# Mutating a minibinder against a nucleotidyltransferase domain protein

The target is a nucleotidyltransferase domain protein from Thermaceae.

Target sequence: MRLDELRTTLESHRPELEALGLKGLYVFGSVARGEAKVGSDIDFVVELEHYTLKSFVGLKLLLESWLGSPVDLATFQSLKPALRQAIQGDLRRVA

Starting binder: NNYYRELTPEEFSEMLDELIEFKETNDIKSPSNIKILVEAYPILQMMPPKEIEKHLKKHPEHKEMYDLVKKIKDEYEKKEEEAAQQQ

A model of the two together, with the target as the first chain:
């Protein structure tokens, strides 16, 4: 999925994202670099107003439904240091 | 844009309560449910280790669930690592 298609899809679902308390959503990895293949996982970093199992899992499932691809969610704090450093230039805000 | 945010003790406590309920109401051996438990562990790590230790010392049911989530996460990552090596 291309980054512009991703942004357009997420904008069409803004009310649902706001209802989940989304503060920020960032893509990294192959989608952010424009290297994604069909069926590739989409890697996100998420910022939420309140971290609960319901909000985190709920967001994951909605994103998978809307985007038709597997989704991996992380938080900035949960990124391993090597990964955090590696993605610093690739991170793209999408919502 | 603040990349560093700690989990509050209230959020940590609530997530462990949700995980306990999840375990009681779901088959935690199913692959999709295992993945949910694996993904919860890094969120729990958003609280500093000393604060985690203090909390778990006071709350034995949370400690039991926390240790279970950590075990499931470690087993999942070991299996993923083994599968990658057999390619």
């Amino acid at each position: 999925m291309r980054l512009d298609e991703l942004r357009t899809t997420l904008e069409s679902h803004r009310p649902e994202l706001e209802a989940l308390g989304l503060k920020g959503l960032y893509v990294f990895g192959s989608v952010a670099r424009g290297e994604a293949k069909v069926g590739s996982d989409i890697d996100f970093v998420v910022e939420l107003e309140h971290y609960t199992l319901k909000s985190f899992v709920g967001l994951k499932l909605l994103l998978e439904s809307w985007l038709g691809s597997p989704v991996d969610l992380a938080t900035f704090q949960s990124l391993k240091p090597a990964l955090r450093q590696a993605i610093q230039g690739d991170l793209r805000r999408v919502a | 844009n603040n990349y560093y945010r700690e989990l509050t003790p209230e959020e940590f406590s609530e997530m462990l309560d949700e995980l306990i309920e999840f375990k009681e109401t779901n088959d935690i051996k199913s692959p999709s449910n295992i993945k949910i438990l694996v993904e919860a562990y890094p969120i729990l790590q958003m609280m500093p280790p000393k604060e985690i230790e203090k909390h778990l010392k006071k709350h034995p049911e949370h400690k039991e669930m926390y240790d279970l989530v950590k075990k499931i996460k470690d087993e999942y990552e070991k299996k993923e690592e083994e599968a990658a090596q057999q390619q």

All structures and outcomes here are model predictions, and none has been checked by experiment.

## Glutamate 11 to leucine, leucine 19 to arginine, proline 42 to tyrosine

Problem: How do these mutations in binder helices 1 and 2 compare with the starting design, our reference?

Solution: The candidate is far less likely to bind, by the model. In the reference, Glu11 hydrogen-bonds to the target's Tyr51 backbone, while Leu19 and Pro42 rest against target Leu53 and Ser78. Leucine cannot make that bond, and arginine brings charge to a hydrophobic contact. Either could hurt, but the candidate cannot be placed reliably.

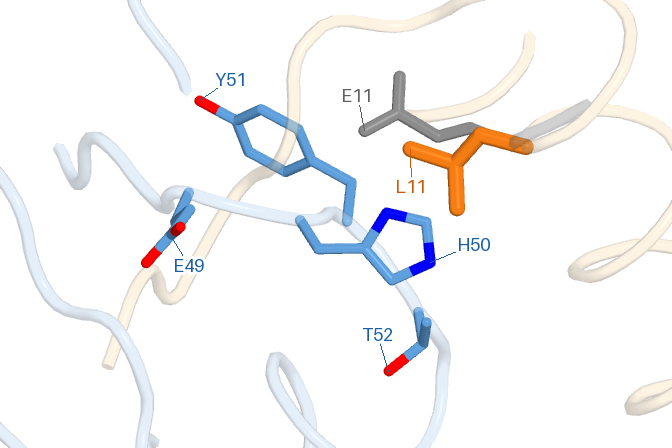
Glutamate 11 to leucine, overlaid on the reference pose, with the old side chain gray, the new orange, and target residues including Tyr51 blue. These views use one predicted model apiece and draw its polar contacts as dashes; the description keeps to bonds found in a majority of the models.

## Arginine 5 to tryptophan, glutamate 11 to leucine, methionine 46 to leucine

Problem: What do hydrophobic replacements do in the binder's opening loop and first two helices?

Solution: The predicted effect is strongly negative. All three original residues contact target Tyr51, with Met46 also reaching Thr75 and Gln77. Disturbing this cluster may be the cause, though no dependable pose emerges.

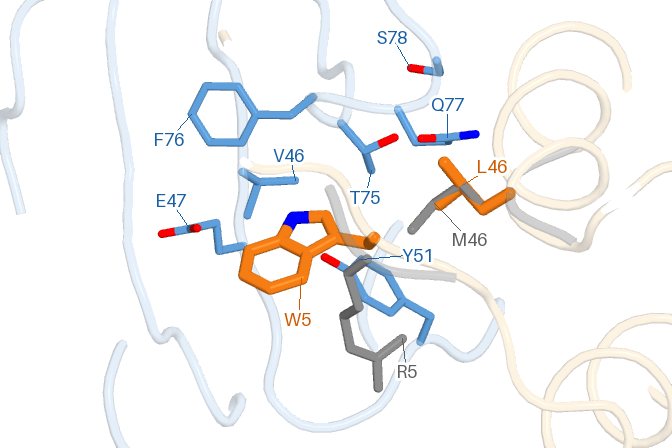
Arginine 5 to tryptophan and methionine 46 to leucine, overlaid on the reference pose near target Tyr51, Thr75 and Gln77.

## Isoleucine 36 to leucine, isoleucine 43 to alanine

Problem: What happens when one side chain in helix 2 changes shape and another shrinks?

Solution: The pair is computed to be unfavorable. Binder Ile36 lies against target Val57, and Ile43 against target Tyr51 and Phe56. Alanine probably covers those rings poorly, but the new contacts are uncertain.

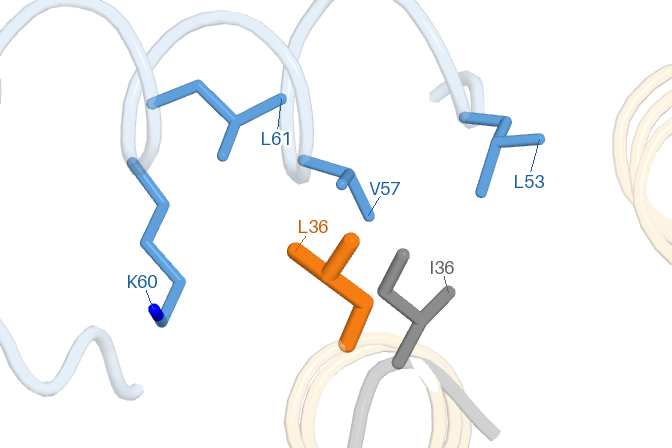
Isoleucine 36 to leucine near target Leu53, Val57 and Lys60.

## Asparagine 1 to glutamine, arginine 5 to lysine

Problem: How does the opening loop respond to conservative mutations?

Solution: This candidate is inferior by the score and lacks a reliable pose. Binder Asn1 has no lasting contact, whereas Arg5 leans on target Tyr51. Lysine keeps the charge, so arginine's flat guanidinium group may be what counts.

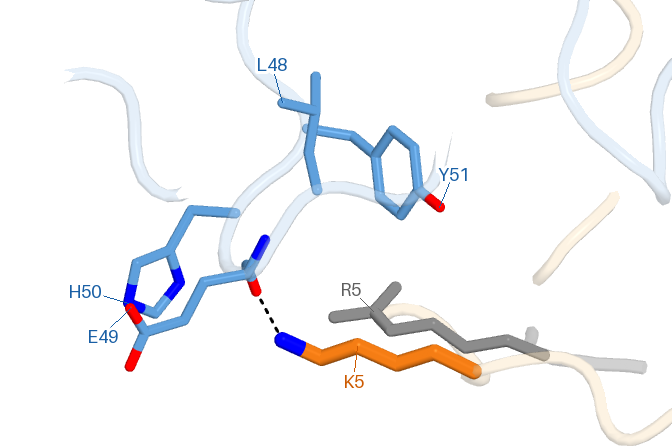
Arginine 5 to lysine near target Glu49 and Tyr51.

## Arginine 5 to serine, glutamate 18 to histidine

Problem: What follows from replacing charges in the loop and helix 1?

Solution: By the model, binding becomes much less likely. Serine is probably too short to cover target Tyr51, and histidine may not reproduce Glu18's hydrogen bond to the target's Leu53 backbone. No trustworthy pose confirms either idea.

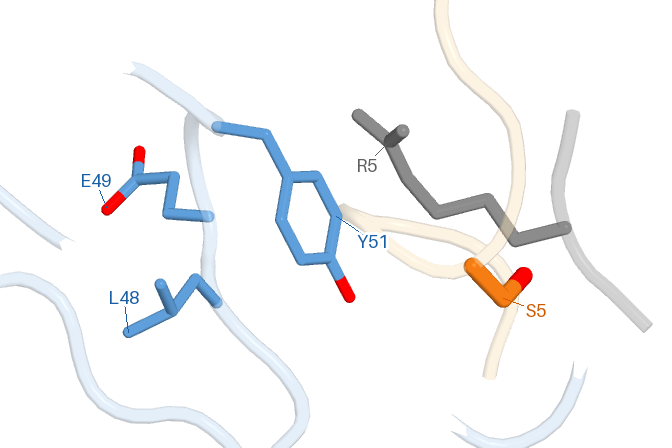
Arginine 5 to serine, overlaid on the reference pose near target Glu49 and Tyr51.

## Methionine 65 to isoleucine, lysine 73 to valine

Problem: What do branched hydrophobic residues do in binder helix 4?

Solution: The predicted effect is positive, and this candidate becomes the reference. Neither position holds a steady contact with the target before or after, so the contacts do not explain the gain.

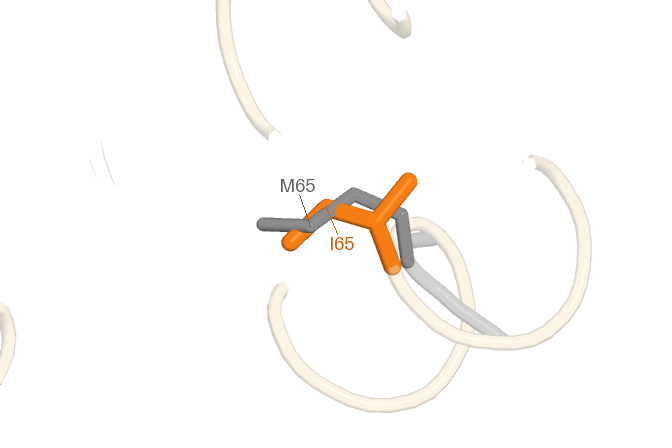
Methionine 65 to isoleucine, with no target residue near enough to draw.

## Glutamate 18 to aspartate, isoleucine 36 to leucine

Problem: Does shape matter in helices 1 and 2 when the chemistry stays the same?

Solution: The candidate is less likely to bind, by the model. Binder Glu18 hydrogen-bonds to the backbone of target Leu53 and Lys54 and touches Thr52. The shorter Asp18 keeps only Leu53, a loss that may outweigh Leu36's closer packing against target Val57 and Lys60.

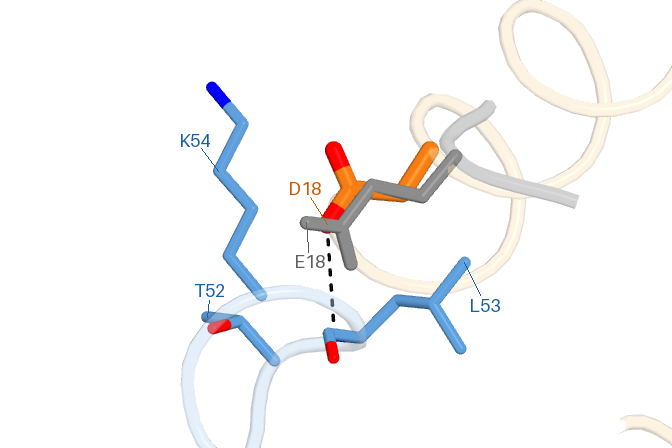
Glutamate 18 to aspartate near target Thr52, Leu53 and Lys54.

## Asparagine 1 to glutamine, proline 42 to glycine

Problem: What comes of lengthening the first residue and removing a proline ring from helix 2?

Solution: The result is superior by the score, and both mutations carry forward. Position 1 loses a faint contact with target Glu47, and Gly42 only grazes target Ser78, where proline sits snugly. However, binder Lys35 gains a salt bridge to target Asp41, and binder Glu39 settles against target Leu73. Glycine may let the helix seat better, though its effect is not isolated.

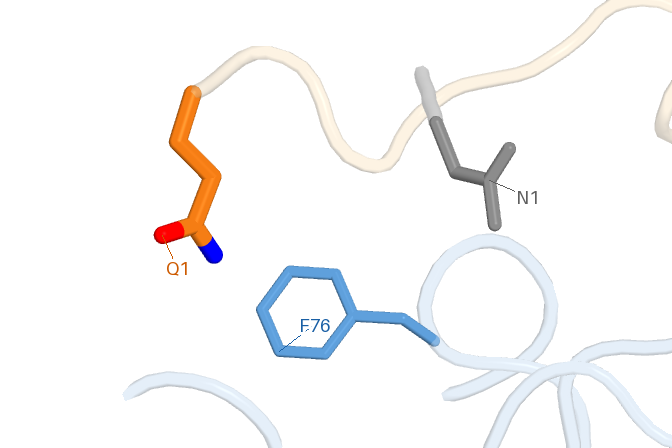
Asparagine 1 to glutamine near target Phe76, with the old binder overlaid on the new pose.

## Arginine 5 to asparagine, glutamate 18 to tryptophan

Problem: How does a smaller loop residue combine with a larger one in helix 1?

Solution: The combination is computed to be highly unfavorable, and its pose is uncertain. In the reference, Arg5 hydrogen-bonds to target Gln77 and the Glu49 backbone while covering Tyr51. Asparagine probably lacks the reach, and tryptophan cannot accept backbone hydrogen bonds as binder Glu18 does.

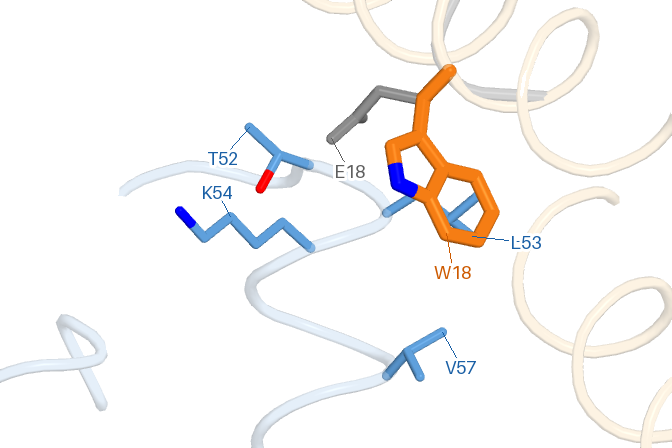
Glutamate 18 to tryptophan, overlaid on the reference pose near target Thr52, Leu53 and Lys54.

## Lysine 35 to tyrosine, isoleucine 43 to leucine

Problem: What do an aromatic ring and a shifted branch do in helix 2?

Solution: The candidate is far inferior by the score. Tyr35 trades salt bridges with target Asp41 and Asp72 for contact with Lys60 and a hydrogen bond to the Leu73 backbone. Binder Glu39 loses its own bonds to those last two residues. Leu43 keeps target Tyr51 and Phe56 and adds Thr75, and helix 1 gains bonds to target His50, so the broken charge network seems the likelier cause.

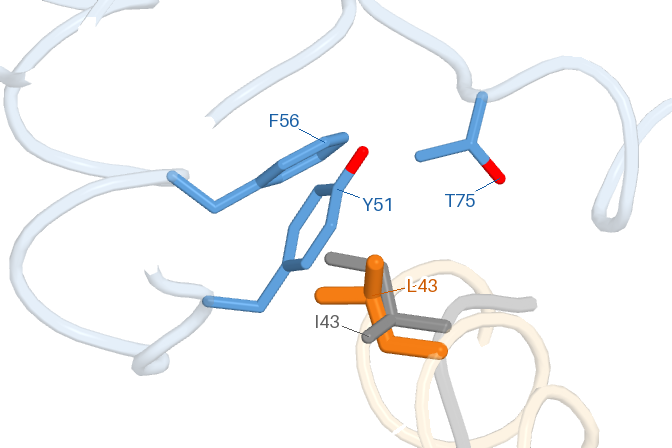
Isoleucine 43 to leucine near target Tyr51, Phe56 and Thr75.

## Tyrosine 4 to aspartate, leucine 19 to isoleucine, glutamate 61 to lysine

Problem: How do mutations spread across the loop and helices 1 and 4 add up?

Solution: Together they are computed to be favorable, and all three join the reference. Asp4 gives up tyrosine's packing against target Phe76 and its hydrogen bond to Arg84, merely brushing Gln77. Ile19 loosens from target Leu53, and position 61 stays out of contact. Meanwhile, the backbone of binder Asn2 bonds to target Gln77, and binder Tyr3 meets target Arg84. This loop adjustment may compensate for the losses.

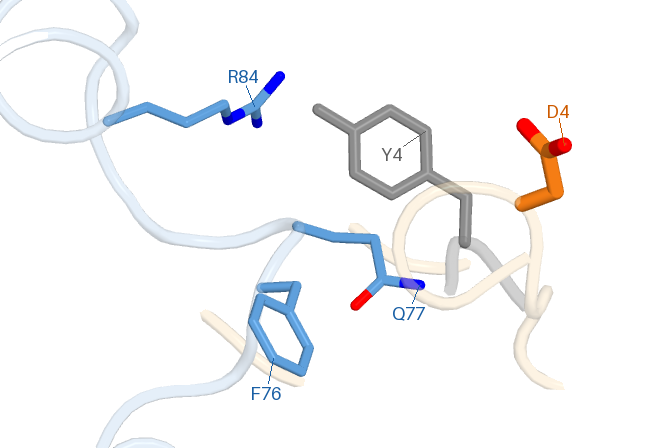
Tyrosine 4 to aspartate near target Phe76, Gln77 and Arg84.

## Arginine 5 to phenylalanine, glutamate 11 to tyrosine

Problem: How do aromatic residues fare beside target Tyr51?

Solution: Their predicted effect is sharply negative. The hydrogen bonds to the target's Glu49 and Tyr51 backbone disappear. Binder Phe5 only skims Tyr51, Tyr11 turns to target His50, and binder Asn2, Tyr3 and Leu7 lose contacts. The loop apparently loosens without its polar anchors.

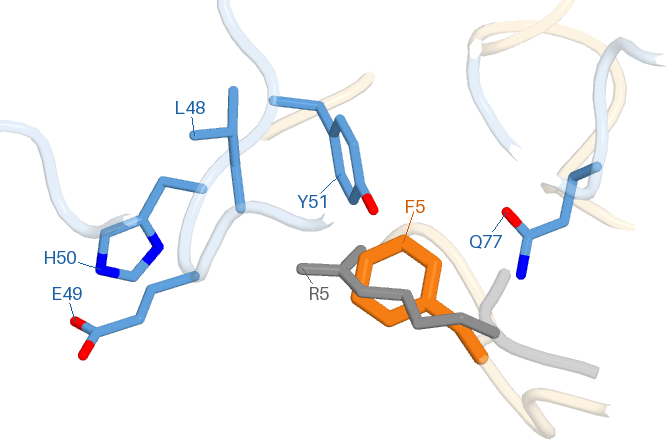
Arginine 5 to phenylalanine near target Glu49, Tyr51 and Gln77.

## Glutamate 18 to alanine, glutamate 39 to tyrosine

Problem: What happens when helices 1 and 2 each exchange an acid for a neutral residue?

Solution: The model makes binding much less likely. Ala18 still touches target Leu53 but forms no backbone bonds. Tyr39 stays against target Phe56 and Leu73, without the Lys60 salt bridge or the Leu73 hydrogen bond. Packing alone appears insufficient here.

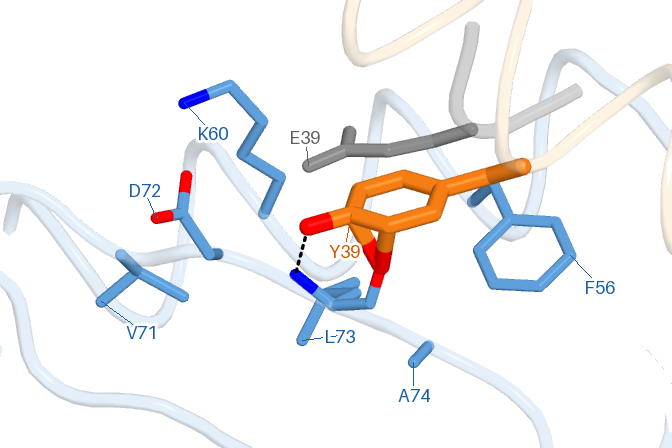
Glutamate 39 to tyrosine near target Phe56, Lys60, Asp72 and Leu73.

## Glutamate 18 to glutamine, glutamate 39 to aspartate

Problem: How do close relatives of glutamate behave at the same positions?

Solution: By the score, this candidate is markedly inferior. Gln18 preserves both backbone bonds, while Asp39 retains only target Phe56, losing Lys60 and Leu73. Binder Lys35 also loses its salt bridge to target Asp41. This suggests that length matters at position 39, although the charge removed at 18 may contribute.

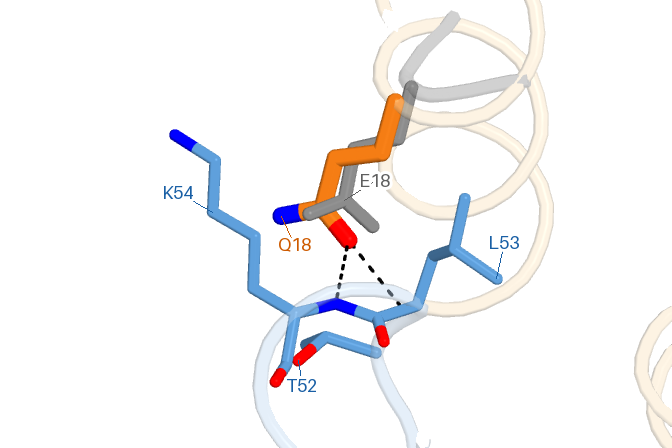
Glutamate 18 to glutamine near target Thr52, Leu53 and Lys54.

## Arginine 5 to tyrosine, glutamate 77 to tyrosine

Problem: What do tyrosines do in the loop and helix 4?

Solution: They are computed to be very unfavorable. Binder Tyr77 sits closer against target Lys80, and Tyr5 still covers target Tyr51. But arginine's hydrogen bonds vanish, along with binder Glu11's backbone bond and Glu39's salt bridge, probably outweighing the added packing.

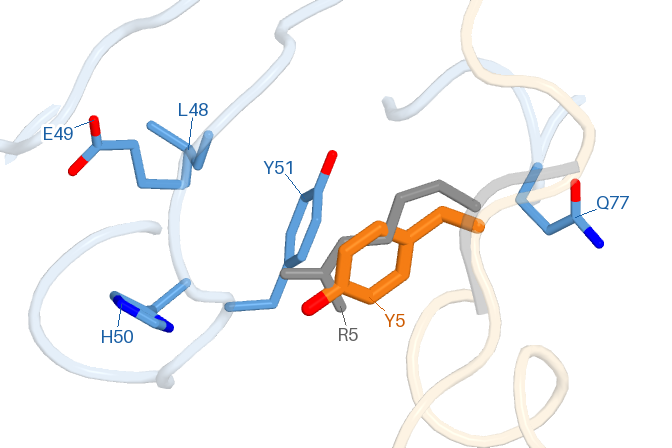
Arginine 5 to tyrosine near target Glu49, Tyr51 and Gln77.

## Arginine 5 to tyrosine, glutamate 39 to leucine, glycine 42 to valine

Problem: What comes of making the loop and helix 2 more hydrophobic?

Solution: The predicted effect is large and negative. Tyr5 rests on target Tyr51, Leu39 on target Phe56 and Leu73, and Val42 on target Ser78. The polar bonds from binder positions 5, 11 and 39 are gone, which plausibly explains the drop.

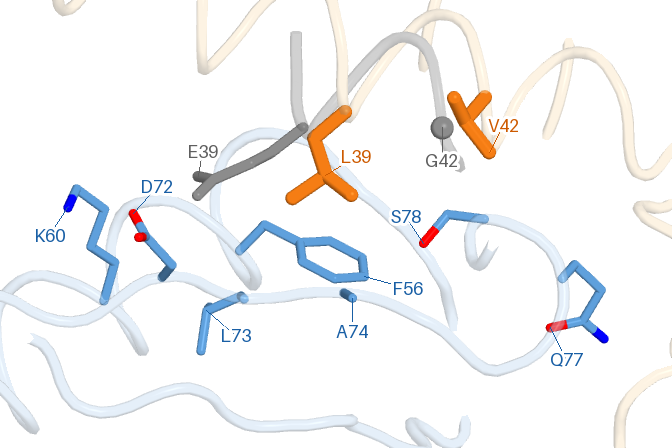
Glutamate 39 to leucine and glycine 42 to valine near target Phe56, Lys60, Leu73 and Ser78.

## Tyrosine 3 to phenylalanine, arginine 5 to isoleucine, methionine 15 to phenylalanine

Problem: How does a less polar loop combine with a new ring in helix 1?

Solution: This candidate is far less likely to bind, by the model. Phe15 extends methionine's contact with target Thr52 to Tyr51 and Leu53. However, Phe3 leaves target Phe76 and Arg84, Ile5 only brushes target Lys23, and binder Glu11 and Glu39 each lose a polar bond. The loop seems to slip from its site.

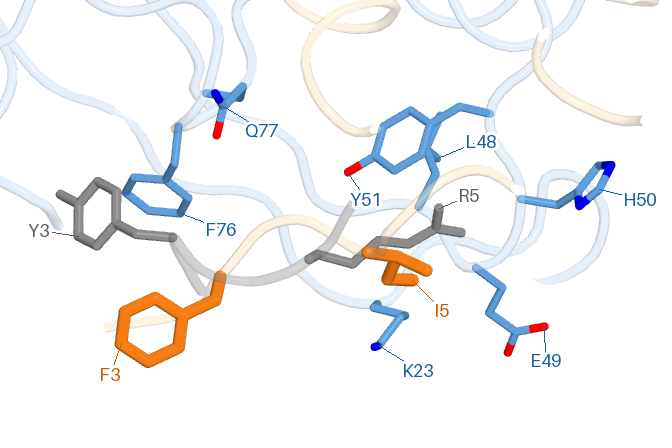
Arginine 5 to isoleucine and tyrosine 3 to phenylalanine near target Lys23, Tyr51 and Phe76.

## What this target wants from a binder

The best design, far superior to the start by the score, carries asparagine 1 to glutamine, tyrosine 4 to aspartate, leucine 19 to isoleucine, proline 42 to glycine, glutamate 61 to lysine, methionine 65 to isoleucine and lysine 73 to valine. Its interface is confidently predicted.

Final binder: QNYDRELTPEEFSEMLDEIIEFKETNDIKSPSNIKILVEAYGILQMMPPKEIEKHLKKHPKHKEIYDLVKKIVDEYEKKEEEAAQQQ

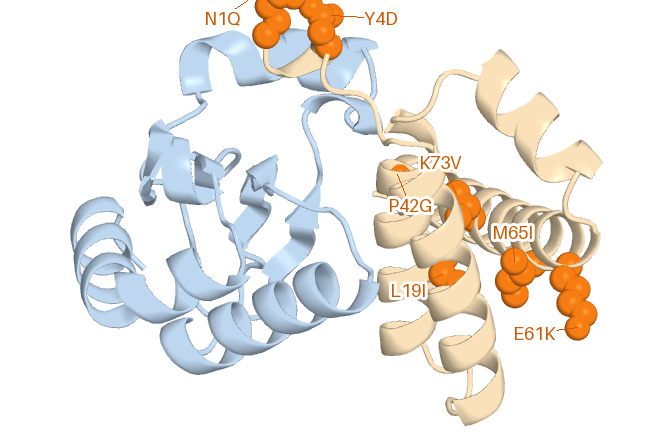
The final complex, with the target pale blue, the binder pale orange and the mutated side chains as orange spheres.

The predictions favor long polar side chains that reach the target's backbone: binder Arg5 to Glu49, Glu11 to Tyr51, and Glu18 to Leu53 and Lys54. In helix 2 they favor complementary charges, with binder Lys35 pairing with target Asp41 and Asp72, and binder Glu39 with target Lys60. Hydrophobic binder residues Leu7, Ile43 and Met46 surround target Tyr51, while binder Tyr3 covers target Phe76 and Arg84.

The predictions disfavor exchanging those polar anchors for hydrophobic or aromatic bulk, or shortening the glutamates at 18 and 39. Since mutations always come in groups, individual roles remain inferences. The favored candidates keep the anchors intact and vary the positions around them, including a small glycine at 42.